# Reshaping a nanobody's CDR2 and CDR3 against 8-oxo-dGTP diphosphatase

The target is 8-oxo-dGTP diphosphatase from Rhodobacterales, and the binder is a nanobody; residues are numbered sequentially along each chain.

Target sequence: MNFRGAKIILFLGDDLLILRRDHTEGIPWPGYLDFPGGAREPGETGMECALRETIEEVGLDLGPEALSWELFYDGLWYFAAHLPASRVDDVVWGGEGEGWMMMSPEEFIAREDAIPHFRSVLRDYMDARDAR

Starting nanobody, the first parent sequence: EVQLQESGGGLVQAGGSLRLSCAASGSSISAYVTGWYRQAPGKQREVVAVIQVGGTIKYVDSVKGRFTISRDNAKNTVYLQMNSLKPEDTAVYYCNVGDRYSSLWNEWGKGTLVTVSS

Structure prediction before any mutation:
Amino acid sequence: MNFRGAKIILFLGDDLLILRRDHTEGIPWPGYLDFPGGAREPGETGMECALRETIEEVGLDLGPEALSWELFYDGLWYFAAHLPASRVDDVVWGGEGEGWMMMSPEEFIAREDAIPHFRSVLRDYMDARDAR
Amino acid sequence: EVQLQESGGGLVQAGGSLRLSCAASGSSISAYVTGWYRQAPGKQREVVAVIQVGGTIKYVDSVKGRFTISRDNAKNTVYLQMNSLKPEDTAVYYCNVGDRYSSLWNEWGKGTLVTVSS
């Protein structure tokens, strides 16, 4: 499937691991809150892209078995993973962008400085998960 | 709140060694994730080495066996011993101190330039 990149809704316990994008002029969504993930490399699946970016950005080697959900929308693959809260101690920030933080899903959905369509994707994920 | 000052950069021949220091003031660095990052001209900033809150140390593969990160809690200082330096290690090196749950509100040093000549 032709795709532009992949993102992961990554829970450590009940909170999300969230990135802040660079304020660099000319990039999409400068300074916005973002999910881990990024642009595809040649030959990657969406899953491979999400896993690679997660290692690069926050140092977590999840493996494909950790991914519990998928959505393809508007050229992006979205995945979800739920890890124990203790995995926060394994995070190694890769240095791209302005950093990472833990944030509740409710706060991310409410933040005006979170990428708007990611707020929508997360809301849909949480609604579907709660309905199960 | 931590304020950071790096020192120890300079020009060195390939194969040589440098020791970078990052002196912190304000709060004890033992309560934080502490690390070194580097940025070469035209490249993204990348992690070099990190000491986690629990004391676990991580290195990027390209520096393993050559670089050693350490911390002296009494001096509130983190160090990077760089041995067997290569031209590709040329970069501005930054000290970073981050909270266990977030790196957003943490301090960066101003950086110290390391130039490795062939």

Every structure described here, and every gain, loss or lack of change, was computed rather than measured.

## CDR3 opposite D89 and M101

According to the prediction, L104Y made the binder no better or worse at holding the target. In the parent sequence, L104 lay in CDR3 against the target's M101. The larger, more polar Y104 had no lasting contact with the target, which suggests that the leucine's contact contributed little. The parent sequence stayed as it was.

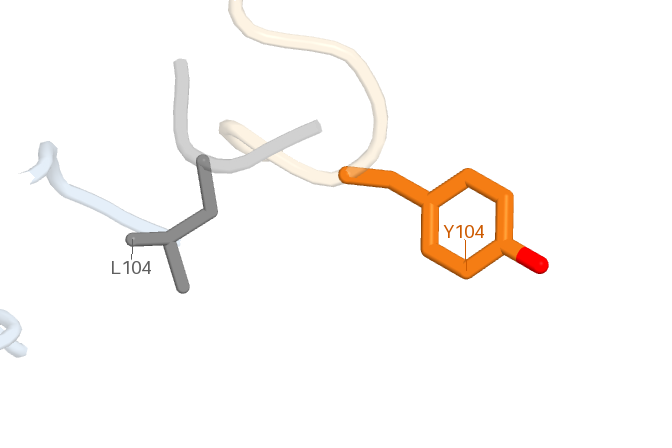
Close-up of L104Y, with the old side chain in gray and the new one in orange; no target residue, which would be blue, is close enough to be drawn. These views use one predicted model apiece and draw its polar contacts as dashes; the discussion ignores those that don't recur across predictions.

The next mutant combined D99W, R100D and L104I, all in CDR3. When the three were modeled together, the complex with the target was strongly destabilized, and the substitutions were dropped. In the parent sequence, R100 formed a salt bridge with the target's D89, L104 packed against M101, and D99 had no stable partner. The mutant gave no reliable placement, so its new contacts cannot be read. R100D puts a negative charge where a positive one had faced an aspartate, a likely source of trouble, but the three effects cannot be separated.

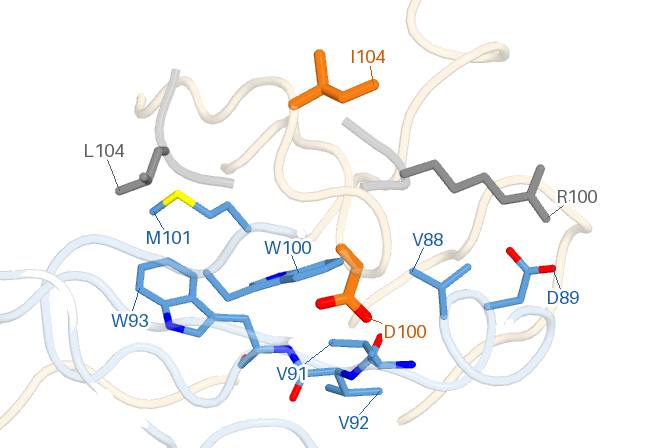
Close-up of R100D and L104I, with the variant laid onto the earlier design's pose, near the target's D89, W100 and M101.

With R100P alone, this binder was predicted to grip the target far worse, and R100 was kept. Proline has no charge, so it cannot replace the arginine's salt bridge with the target's D89. That loss probably matters, although the model offered no dependable pose in which to check it.

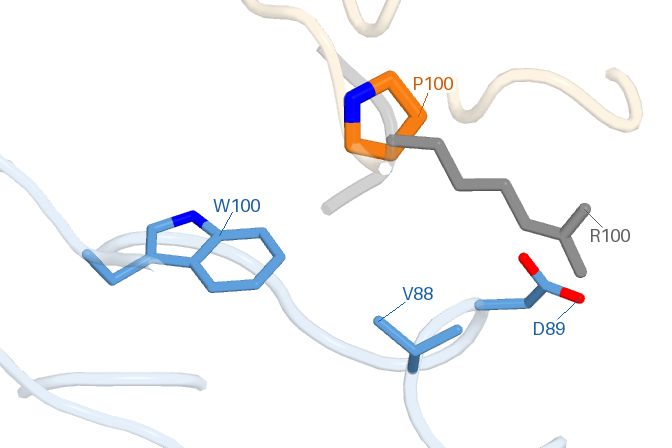
Close-up of R100P, with the variant laid onto the earlier design's pose, near the target's V88, D89 and W100.

## CDR2 alongside V91 and V92

One mutant joined Q52I in CDR2 to R100Y and Y101L in CDR3. Relative to the parent sequence, the trio seemed, by prediction, to disfavor complex formation strongly, and it was not carried forward. Before the change, the Q52 side chain hydrogen-bonded to the backbone of the target's V91, and R100 paired with D89. Y101 packed on V88 and M102 and shared a backbone-to-backbone hydrogen bond with M102. Isoleucine cannot hydrogen-bond through its side chain, and tyrosine lacks arginine's positive charge, so two polar links were at risk. With no trustworthy pose, the share of each substitution is unknown.

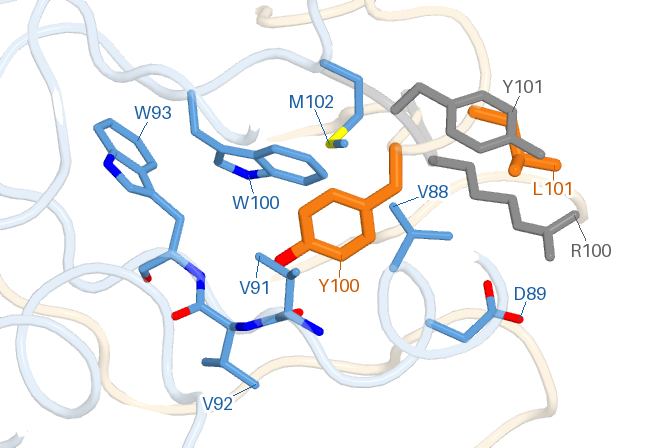
Close-up of R100Y and Y101L, with the variant laid onto the earlier design's pose, near the target's V88, D89 and M102.

In the mutant carrying Q52H, K58T and D99L, predicted target binding was greatly diminished, and the parent sequence was retained. Q52 had its bond to the V91 backbone, and K58, also in CDR2, packed on the target's V92; D99 again had no stable contact. Threonine is shorter than lysine and offers less surface to V92, but the uncertain pose leaves the cause open among the three.

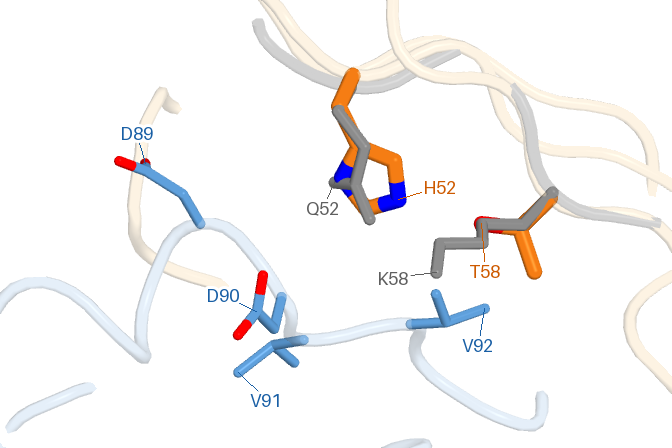
Close-up of Q52H and K58T, with the variant laid onto the earlier design's pose, near the target's D89, D90, V91 and V92.

Taken alone, the Q52H variant was predicted to bind the target much less tightly than the parent sequence, so Q52 remained. This substitution is therefore enough by itself to bring a large predicted loss. Histidine can hydrogen-bond, but its ring differs in size and shape from glutamine's flexible amide, and it may not reach the V91 backbone in the same way. The interface was not placed with enough certainty to tell.

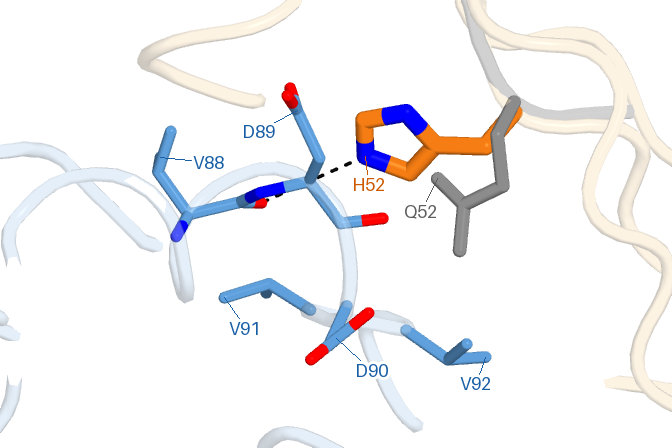
Close-up of Q52H, near the target's V88, D89, D90, V91 and V92.

According to the prediction, Q52V made the binder worse at holding the target, a plain loss, and it too was set aside. Valine's side chain is nonpolar and cannot make the hydrogen bond that Q52 made to the backbone of V91. That is a reasonable explanation, though the valine's own contacts could not be assigned confidently.

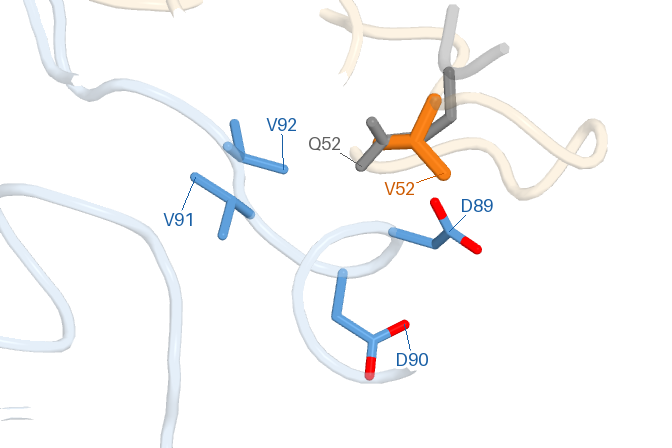
Close-up of Q52V, near the target's D89, D90, V91 and V92.

## S103 beside the W100 strand

When S103A was modeled, the complex with the target was plainly destabilized, and the serine stayed. S103, in CDR3, had bonded to the backbone of the target's W100 through both its own backbone and its side chain. Alanine lacks the hydroxyl, so losing the side-chain bond may explain the result; the pose was too uncertain to show whether the backbone bond survived.

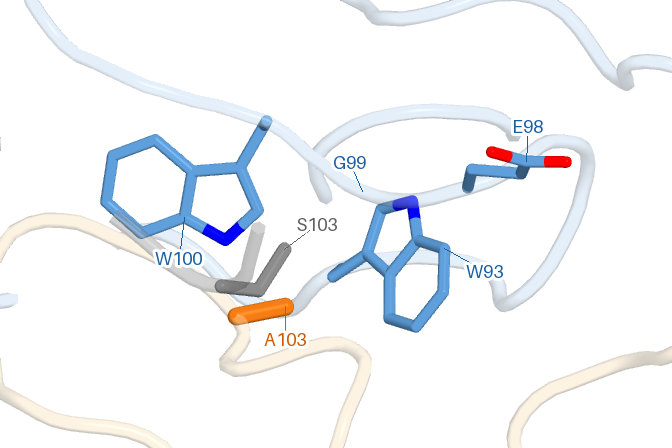
Close-up of S103A, near the target's W93, E98, G99 and W100.

Another mutant combined V50W in CDR2 with S103T and L104N in CDR3. With all three, this binder was predicted to grip the target far worse, and none was kept. V50 had made only slight contact with the target's V92, while S103 and L104 met W100 and M101. Threonine keeps a hydroxyl, but tryptophan is much bulkier than valine, and asparagine is more polar than leucine. Without a clear pose, the damage cannot be assigned to any one of them.

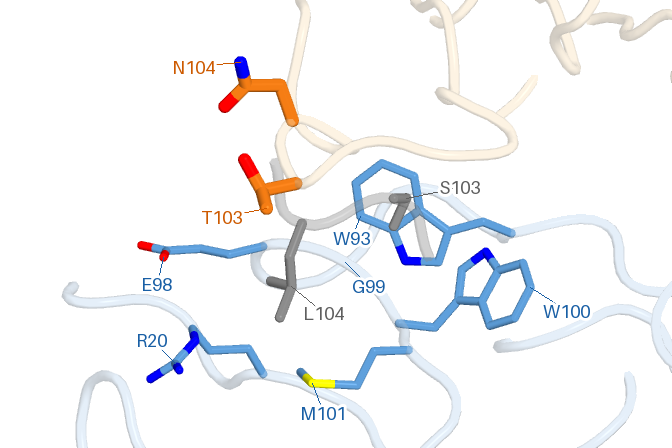
Close-up of S103T and L104N, with the variant laid onto the earlier design's pose, near the target's R20, W93, W100 and M101.

## CDR3 from Y101 back to G98

Relative to the parent sequence, Y101R seemed, by prediction, to favor complex formation with the target, and it was carried forward. R101 still packed on the target's V88 but gave up the tyrosine's packing and backbone hydrogen bond with M102. Elsewhere, the binder's Y37 gained packing on the target's G94. These contacts do not clearly explain the gain, since more appears lost than won at the substituted position.

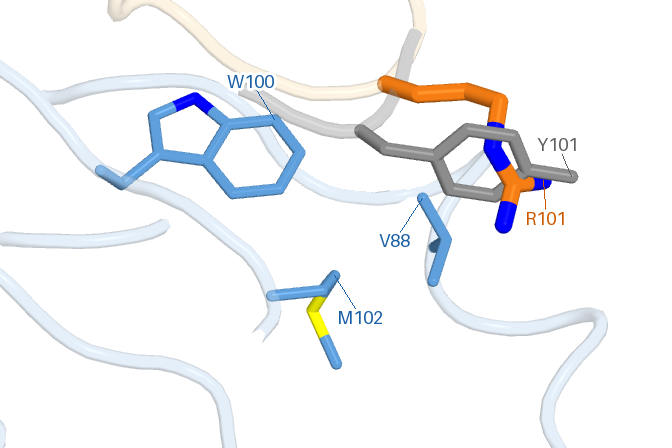
Close-up of Y101R, near the target's V88, W100 and M102.

With G98Q added to that new parent sequence, predicted target binding was enhanced, and Q98 joined R101 in the design. G98, early in CDR3, has no side chain and had no stable contact with the target. Q98 packed on the target's W93, and L104 picked up packing on G99. The added surface against a broad aromatic ring is a plausible reason for the improvement.

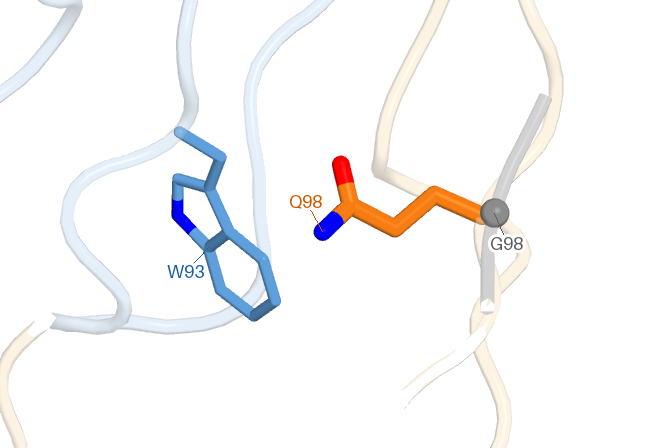
Close-up of G98Q, near the target's W93.

## CDR2 and CDR3 around V92, W93 and E98

The next mutant brought together K58W in CDR2 and S102N and N106Q in CDR3. Taken together, they were predicted to bind the target more tightly than the parent sequence, and all three were adopted. W58 packed on the target's V92, as K58 had. N102 lost the serine's side-chain bond to the W100 backbone and kept only marginal contact there. Q106 stayed packed on W93 and added a side-chain hydrogen bond to the backbone of E98, while Y37 lost its packing on G94. The new bond and the larger aromatic surface at position 58 could both have helped, but neither was tested separately.

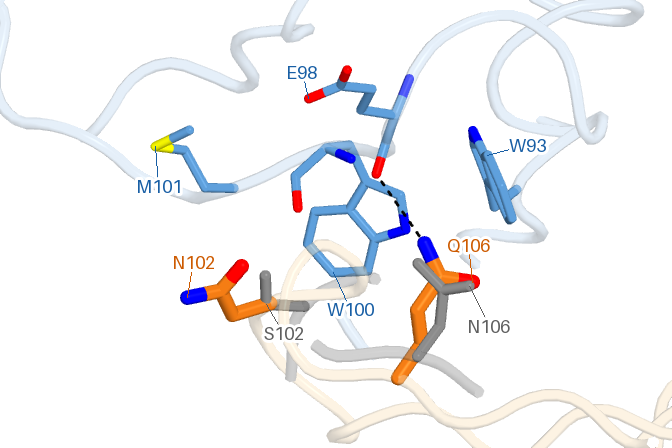
Close-up of S102N and N106Q, near the target's W93, E98, W100 and M101.

V50A, R100K and Q106P were then modeled in one mutant. According to the prediction, they made the binder far worse at holding the target, and the parent sequence was left unchanged. By then V50 packed on the target's V92, and A50 made only marginal contact. K100 kept the salt bridge with D89, while P106 kept its packing on W93 but lost the bond to E98. R101 even gained a salt bridge with D15. The lost bond and the smaller residue at position 50 are possible causes, but the contacts do not settle which substitution did the harm.

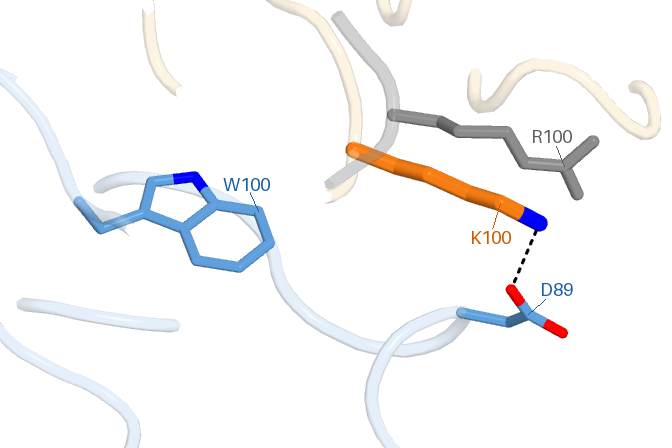
Close-up of R100K, near the target's D89 and W100.

When Q52R, W58I and S103V were modeled together, the complex with the target was strongly destabilized, and all three were rejected. In this parent sequence, the Q52 side chain bonded to the backbones of D89 and V91; R52 only grazed that region. I58 still packed on V92. V103 kept its backbone bond to W100 but, having no hydroxyl, lost the serine's side-chain bonds. The loss of polar contacts at two positions fits the result, without showing which counted more.

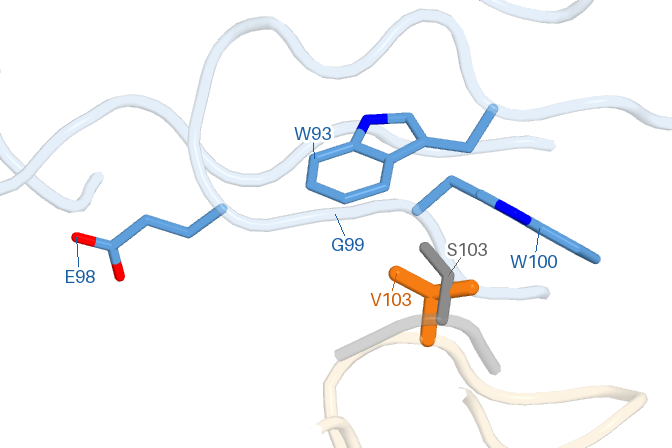
Close-up of S103V, near the target's W93, E98, G99 and W100.

## CDR3 between R20 and W100

With L104I, this binder was predicted to grip the target about the same, and L104 was retained. The leucine packed on the target's R20, G99 and M101; the isoleucine kept all three and also touched W100. The two side chains are similar in size and equally nonpolar, which fits the absence of change.

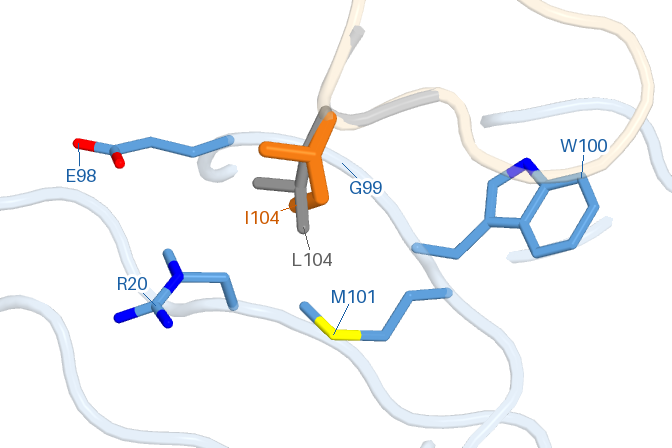
Close-up of L104I, near the target's R20, G99, W100 and M101.

Relative to the parent sequence, S103G seemed, by prediction, to leave complex formation with the target unaffected, and S103 stayed. Glycine lost the serine's packing on W93 and W100 and its side-chain hydrogen bonds, but kept the backbone bond to W100. Q98 and L104 each gained a hydrogen bond to W100, which may have compensated.

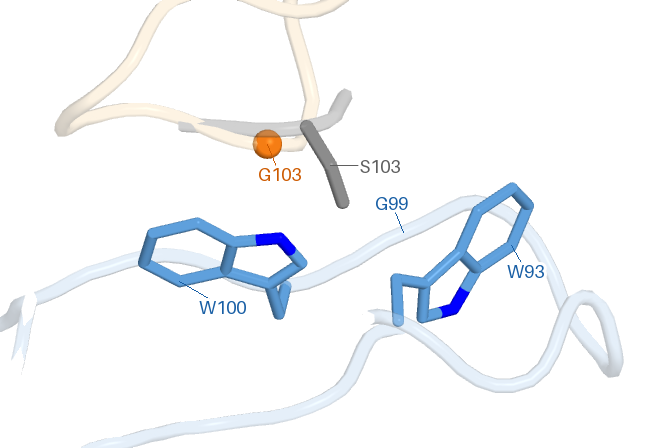
Close-up of S103G, near the target's W93, G99 and W100.

## The resulting design

The best design was the parent sequence carrying K58W, G98Q, Y101R, S102N and N106Q. It was predicted to bind far better than the starting nanobody, with a confidently modeled interface.

Best design: EVQLQESGGGLVQAGGSLRLSCAASGSSISAYVTGWYRQAPGKQREVVAVIQVGGTIWYVDSVKGRFTISRDNAKNTVYLQMNSLKPEDTAVYYCNVQDRRNSLWQEWGKGTLVTVSS

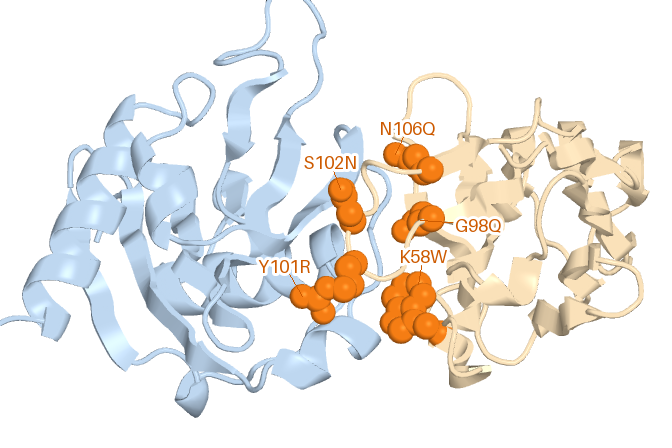
The whole final complex, with the target in pale blue, the binder in pale orange and the side chains that differ from the start shown as orange spheres.

## What this target wants from a binder

The predictions favor a polar side chain at position 52 that can reach the backbone of the target's V91, and glutamine did this best. Histidine and valine each failed there alone. At position 100 they favor arginine, opposite D89. Proline was costly, and lysine kept the salt bridge but was tried only within a failing group.

Around the target's W93, glutamine at 98 is favored over glycine. Glutamine at 106 and tryptophan at 58 look useful, with the caution that they arrived together, alongside S102N. Arginine at 101 is favored over tyrosine, for reasons the contacts leave unclear.

Position 103 depends on its surroundings: alanine hurt the starting design, yet glycine was tolerated in the improved one. Position 104 is forgiving, accepting tyrosine in the first background and isoleucine in the later one.

The predictions advise against removing the polar reach at 52 or the positive charge at 100. Changes at 50 and 99 appeared only in failing groups, so their own effects remain unknown.